We start with a nanobody sitting on a BrnT family toxin from Acidobacteriota, or possibly one domain of it. BrnT proteins are the toxin half of a bacterial toxin-antitoxin pair. Everything I show, poses and binding effects alike, is computed, and nothing here has been measured at the bench. Numbering simply runs along each chain from its first residue.

The target: MDNSNFDWDDANILHLAEHQVSPEEAEEVVLGDPMELQFAKSAQGEDRWEYLGETVPGRFLLVVISMRGEKVRVVTAYEPIRRLKLIYLRFRQETNERF

The starting binder: EVQLVESGGGLVQAGDSLRLSCTASGRISSRTDMAWFRQAPGKEREFVSVIRPSRGSTDYADSVRGRFSISADSAKNTVYLQMNSLKPEDTAVYYCAVAKFKLRALAARPDAYEHWGQGTQVTVSS

Most of the contact comes from CDR3. The binder's F101 sits among the target's N5, F6, V30, L31 and V72, a largely greasy pocket. Nearby, L103 rests on P34 and Y51, while A105 and L106 lie against W49, with L106 also reaching M67. Charge frames this: K100 pairs with the target's E70, and R55 in CDR2 pairs with D33. In CDR1, R31 leans on F99. One oddity is the binder's D111, an acid resting against E70, another acid.

## S54A with K102R

The first mutant carries two swaps, S54A in CDR2 and K102R in CDR3. Once both are in, binding to the target is expected to increase relative to the starting design. Position 54 only grazes D33, T95 and F99, before and after. At 102, lysine lies against D33, while arginine hydrogen-bonds to the backbone of the target's L31 and G32. Those added hydrogen bonds may help, but the swaps arrive together. Both carry forward into the working design.

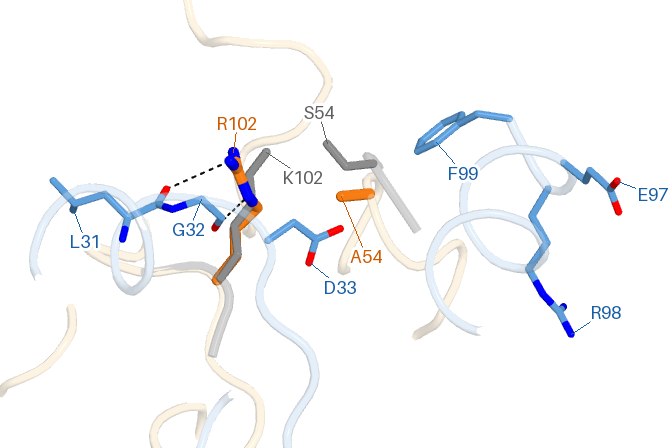
Close-up of S54A and K102R near the target's L31, G32, D33, E97, R98 and F99, with the old side chains in gray, the new ones in orange and the target in blue. Throughout, dashed lines are the polar contacts of just the one model drawn; only those that persist from model to model count as bonds in the text.

## S30R with A112G

Next come S30R in CDR1 and A112G late in CDR3. It is this double mutant we assess now, and its predicted binding is stronger than that of the working design. Yet neither position holds a steady target contact, before or after. The changes are elsewhere: L103 now touches V30, A105 gains a backbone hydrogen bond to Y51, and L106 lets go of W49. These contacts don't really explain the gain. We keep both swaps.

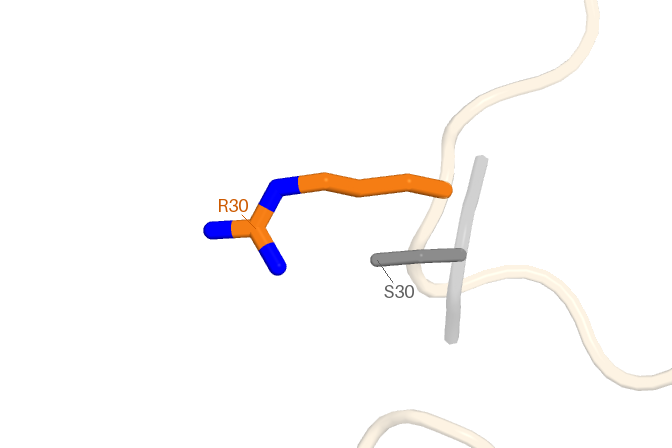
Close-up of S30R, where no target residue is close enough to be drawn.

## L103I with A105P

This mutant makes two swaps in the middle of CDR3, L103I and A105P. It would seem, from the prediction, that they leave affinity for the target higher. I103 keeps V30 and Y51, trades P34 for I65, and stays greasy among mostly greasy neighbors. P105 gives up the backbone hydrogen bonds to E36 and Y51 but rests on W49 and M67. R31 gains a hydrogen bond to N96, and R30 now reaches F99. The price is K100's salt bridge with E70. A stiffer proline may help hold the loop, though that is inference. Both swaps join the working design.

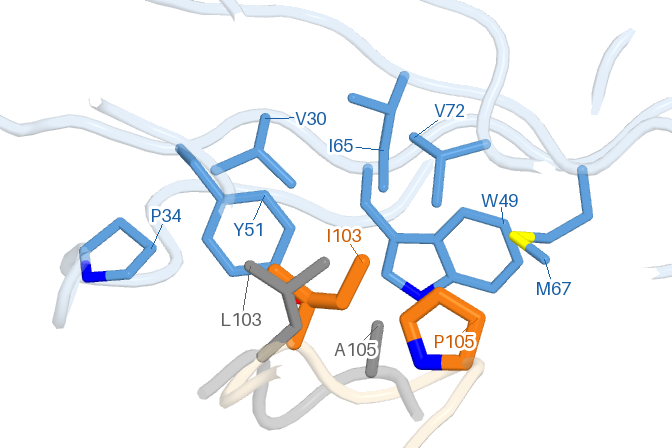
Close-up of L103I and A105P beside the target's V30, P34, W49, Y51, I65, M67 and V72.

## F101E with R102D

Now two CDR3 residues turn acidic: F101E and R102D. When they go into the working design, predicted binding to the target is greatly weakened. F101 had been filling the pocket of N5, F6, V30, L31 and V72, and R102 had been lying against D33. With both swapped, the model finds no placement it trusts. A charged E101 suits a greasy pocket poorly, and D102 would put acid near acid, so either could be responsible. The working design stands.

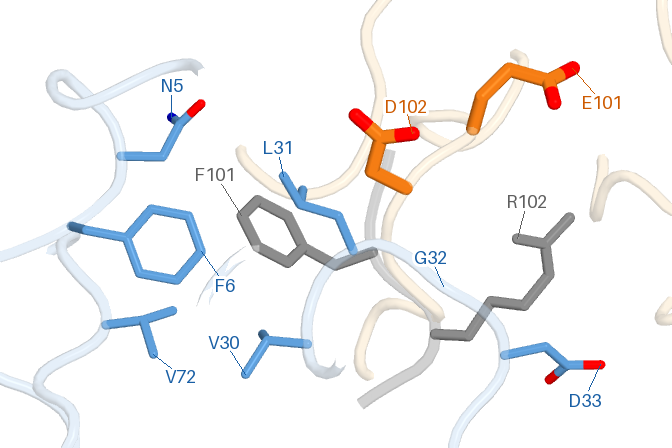
Close-up of F101E and R102D, the variant laid onto the earlier design's pose, with the target's N5, F6, V30, L31, G32, D33 and V72.

## F101P with P105A

Here F101P comes with P105A, which restores the starting residue at 105. Once this mutant is considered, binding is expected to decrease sharply relative to the working design. The phenylalanine in its pocket and the proline on W49 and M67 are both gone, and no reliable pose replaces them. Proline is smaller than phenylalanine and has no aromatic ring, so a poorly filled pocket is a fair suspicion, but the pair can't prove it. Neither swap is kept.

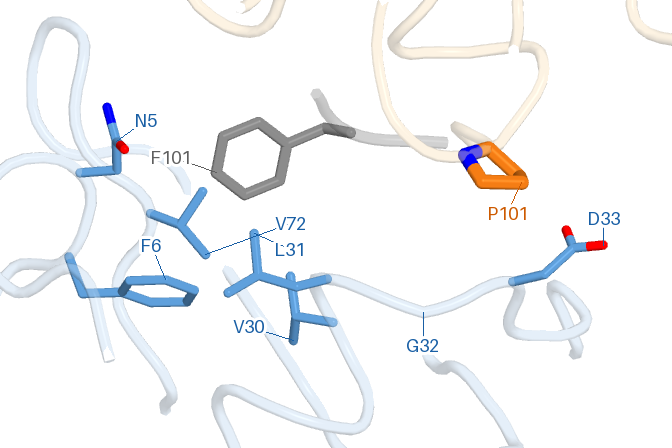
Close-up of F101P, the variant laid onto the earlier design's pose, with the target's N5, F6, V30, L31, G32, D33 and V72.

## A54H with P105L

We move to A54H in CDR2 and P105L in CDR3. It is a mutant whose predicted binding is far weaker than that of the working design. Beforehand, A54 rests on F99 and its backbone hydrogen-bonds to R98, while P105 covers W49 and M67. Afterwards, the model commits to no pose. Histidine is much bulkier than alanine and may crowd that spot, but leucine at 105 could be just as much to blame. The working design is unchanged.

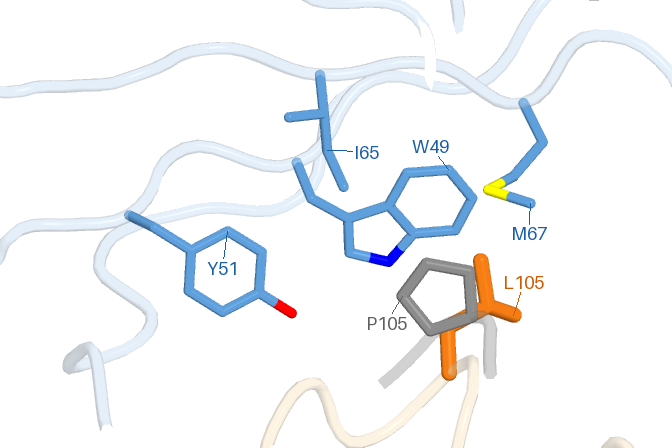
Close-up of P105L, the variant laid onto the earlier design's pose, with the target's W49, Y51, I65 and M67.

## R30S with L106I

This one pairs R30S, a return to the starting serine, with L106I. It would seem that together they leave affinity for the target much lower, again by prediction. R30 had been resting on F99 and L106 on M67; now neither has a dependable position. Isoleucine is as greasy as leucine, so polarity can't be the reason, and the contacts don't say what is. Both swaps are dropped.

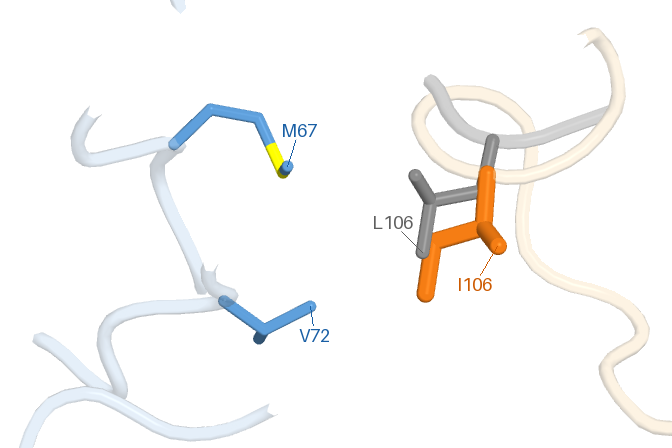
Close-up of L106I near the target's M67 and V72.

## R30N with I103F

Position 30 changes again, as R30N, alongside I103F. When the two enter the working design, predicted binding is weakened by a large margin. R30 loses its place on F99, I103 loses V30, Y51 and I65, and no convincing pose emerges. Phenylalanine is larger than isoleucine and may not fit that space, though this mutant can't separate it from the loss of arginine. We go back to the working design.

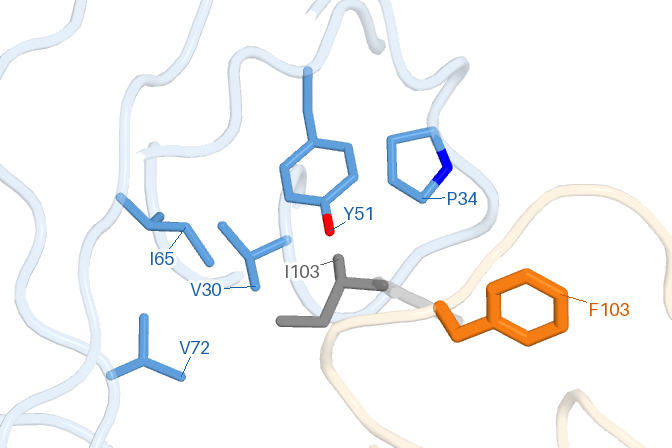
Close-up of I103F near the target's V30, P34, Y51, I65 and V72.

## A54P with R55G

Two CDR2 neighbors change together: A54P and R55G. With both in place, binding is expected to fall far below that of the working design. R55 had bridged to D33, hydrogen-bonded to P34's backbone and rested on F91. G55 merely grazes R98 and F99. The whole pose shifts: R102 picks up the salt bridge to D33, but F101 loses F6 and V30. Glycine has no side chain to offer D33, which may be where the trouble starts. Neither swap stays.

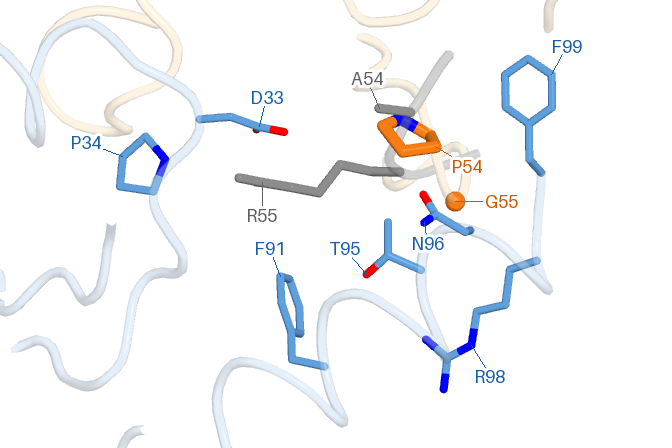
Close-up of A54P and R55G near the target's D33, P34, F91, T95, N96, R98 and F99.

## I103L with P105V

Next is I103L, the starting leucine again, with P105V. It is another double mutant, and its predicted binding is far weaker than the working design's. L103 returns to P34 and Y51 but gives up V30 and I65. V105 keeps W49 and loses M67. Farther off, R31 drops its hydrogen bond to N96 and A54 its backbone bond to R98. All four side chains are greasy, so fit probably matters more than polarity here. The working design holds.

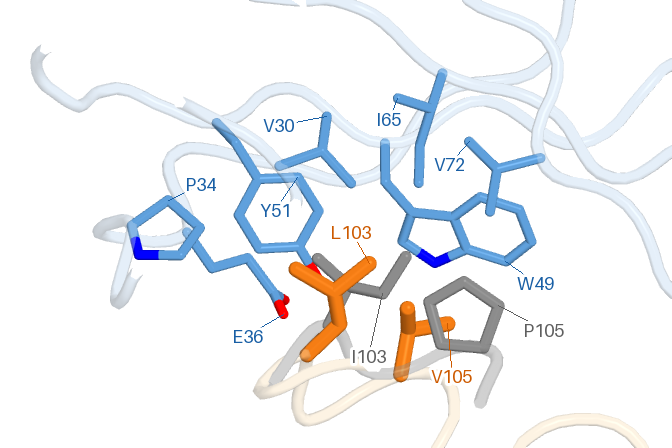
Close-up of I103L and P105V near the target's V30, P34, E36, W49, Y51, I65 and V72.

## R102K with D111N

Now R102K brings back the starting lysine, and D111N changes the end of CDR3. It would seem that this pair leaves predicted affinity for the target higher. K102 lies against D33 just as R102 did. At 111, an aspartate sitting close to the like-charged E70 becomes an asparagine that hydrogen-bonds to E70, backbone included. Removing that repulsion is the likely reason, though the swaps come as a pair. Both become part of the working design.

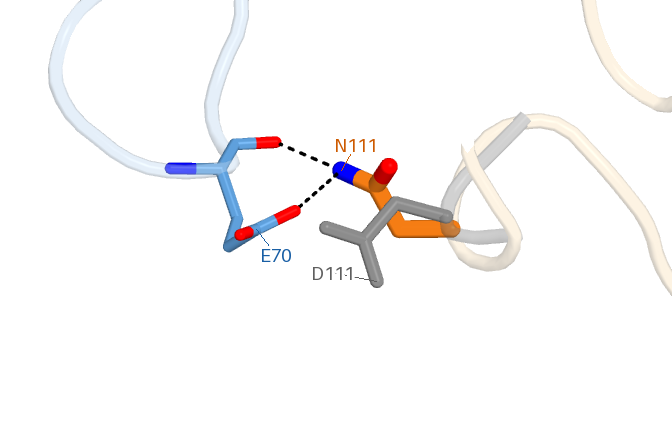
Close-up of D111N beside the target's E70.

## A54I with R55Y

CDR2 changes again, with A54I and R55Y. When both are introduced, predicted binding is much weakened. I54 rests on F91 and T95 instead of F99, and its backbone bond to R98 is gone. Y55 hydrogen-bonds to E36's backbone and touches F91, but neutral tyrosine can't pair with D33. R31 takes over that salt bridge, yet F101 loses F6 and V30. The looser hold in the pocket may cost more than the new contacts return. We discard both.

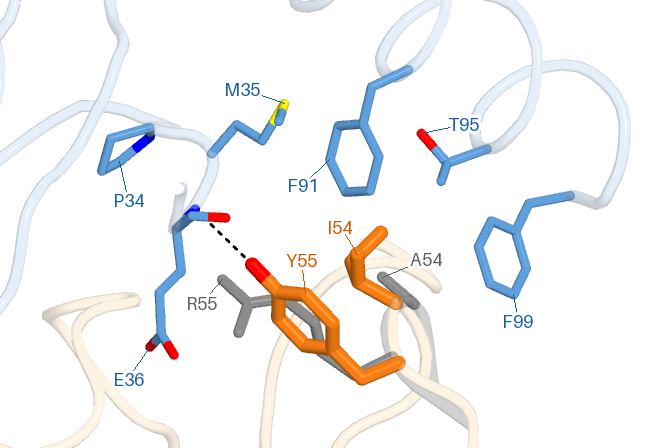
Close-up of A54I and R55Y, the old binder laid onto the new pose, with the target's P34, M35, E36, F91, T95 and F99.

## R30N with R104K

This mutant holds R30N once more, now with R104K in CDR3. Once it is considered, binding is expected to stay level with the working design. N30 still rests on F99. K104 keeps the salt bridge to E36, and its backbone keeps the hydrogen bond to Y51. Lysine and arginine are both positive, which probably suffices for E36. With no predicted gain, the working design keeps its two arginines.

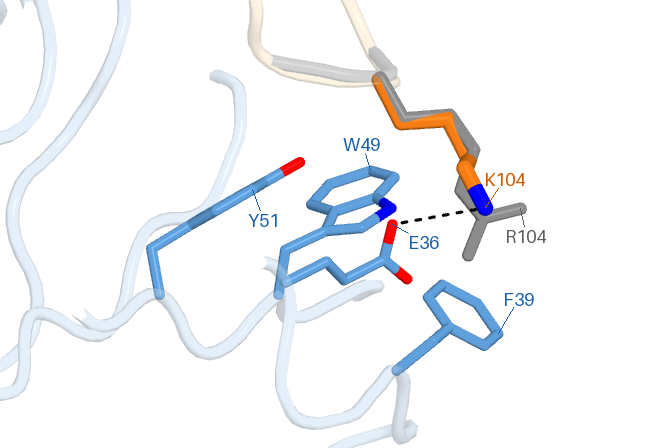
Close-up of R104K near the target's E36, F39, W49 and Y51.

## R31W with K100V

Here R31W in CDR1 joins K100V in CDR3. The mutant's predicted binding is far weaker than that of the working design. R31 had hydrogen-bonded to N96 and rested on F99; W31 keeps only F99. K100 had hydrogen-bonded to N5; V100 just brushes L31. Neither new side chain replaces the hydrogen bond it removes, a likely part of the loss. Both swaps are set aside.

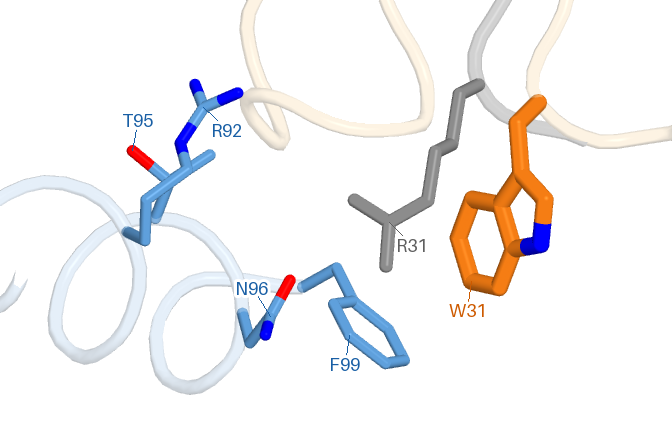
Close-up of R31W near the target's R92, T95, N96 and F99.

## R55T with F101Y

Next, R55T is paired with F101Y. It would seem that they leave predicted affinity for the target lower, a clear drop. T55 touches F91 but loses D33 and P34's backbone. Y101 hydrogen-bonds to N5 and keeps L31, while F6 and V30 slip away. The pose shifts, and R31 picks up D33 at the expense of N96. Tyrosine's polar hydroxyl may sit uneasily in the greasy pocket, but R55T clouds the reading. The working design remains.

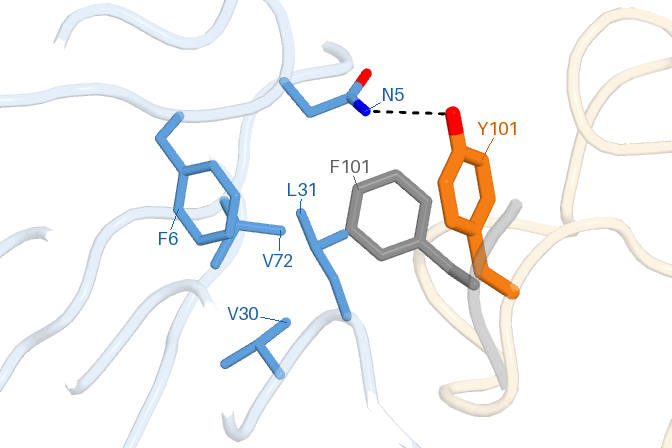
Close-up of F101Y near the target's N5, F6, V30, L31 and V72.

## K102P with I103L

Two neighbors in CDR3 change: K102P and I103L. Introduced into the working design, they greatly weaken predicted binding. K102 had been lying against D33 and I103 against V30 and Y51, and the model no longer places either with any assurance. Proline has no positive charge to offer D33, a possible factor, but leucine is also in play. Neither is carried forward.

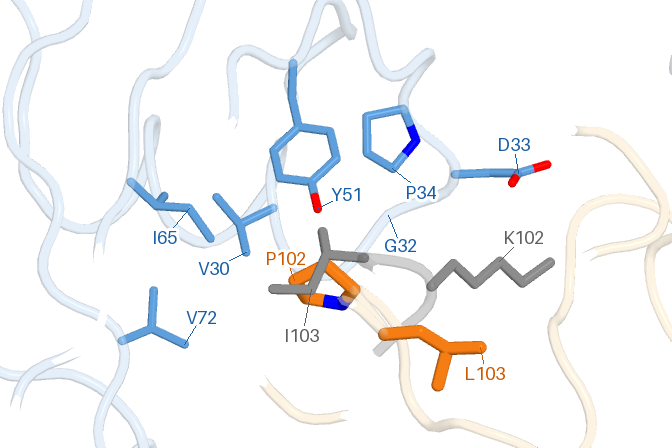
Close-up of K102P and I103L near the target's V30, G32, D33, P34, Y51, I65 and V72.

## R31V with R104Y

This mutant combines R31V and R104Y. With both in, binding is expected to drop far below the working design. V31 keeps F99 but loses N96. Y104 gains W49 and retains the backbone hydrogen bond to Y51, but the salt bridge to E36 disappears. Two positive side chains go at once, and either loss could matter. The working design stays as it was.

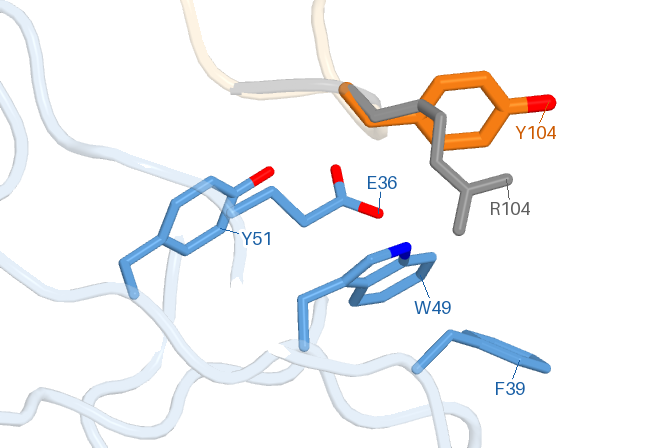
Close-up of R104Y near the target's E36, F39, W49 and Y51.

## Where the design ends up

The working design that came out of R102K with D111N is therefore the overall best, predicted to bind far better than the start. It differs by S30R, S54A, L103I, A105P, D111N and A112G; position 102 is back to lysine.

The final binder: EVQLVESGGGLVQAGDSLRLSCTASGRISRRTDMAWFRQAPGKEREFVSVIRPARGSTDYADSVRGRFSISADSAKNTVYLQMNSLKPEDTAVYYCAVAKFKIRPLAARPNGYEHWGQGTQVTVSS

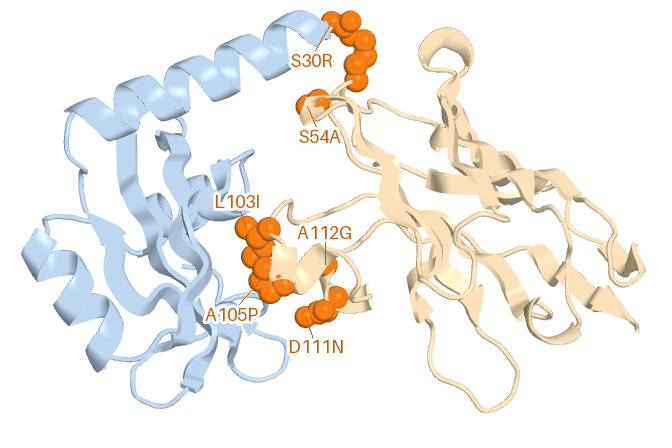
The whole final complex, target in pale blue and binder in pale orange, with side chains that differ from the start shown as orange spheres.

## What this target wants from a binder

The predictions favor a greasy aromatic at 101, filling the pocket of F6, V30 and L31 beside N5. Glutamate, proline and tyrosine there all sit in weaker mutants, though always with a partner swap. Around it, they favor isoleucine at 103, proline at 105 and leucine at 106, against V30, Y51, W49 and M67. Other greasy residues at these positions fared worse in the later pairs, so fit seems to count as well as greasiness.

The target's acids call for positive charge: R55 for D33, lysine or arginine at 102 near D33, and either again at 104 for E36. Threonine, tyrosine and glycine at 55 all accompany losses. Near E70, neutral N111 looks better than an acid.

At the edge, R31 reaches N96 and F99, K100 reaches N5, and a small alanine at 54 lies by R98 and F99. Replacements there appear only in weaker mutants, again always in pairs. Position 30 is harder to read: asparagine is tolerated in one pair and not in another.

So the predictions advise against acids facing D33 or E70, charge in the greasy pocket, bulk at 54, and giving up R55. Since every mutant carries two swaps, single swaps would be needed to assign the credit, and only an experiment can say whether any of these designs binds.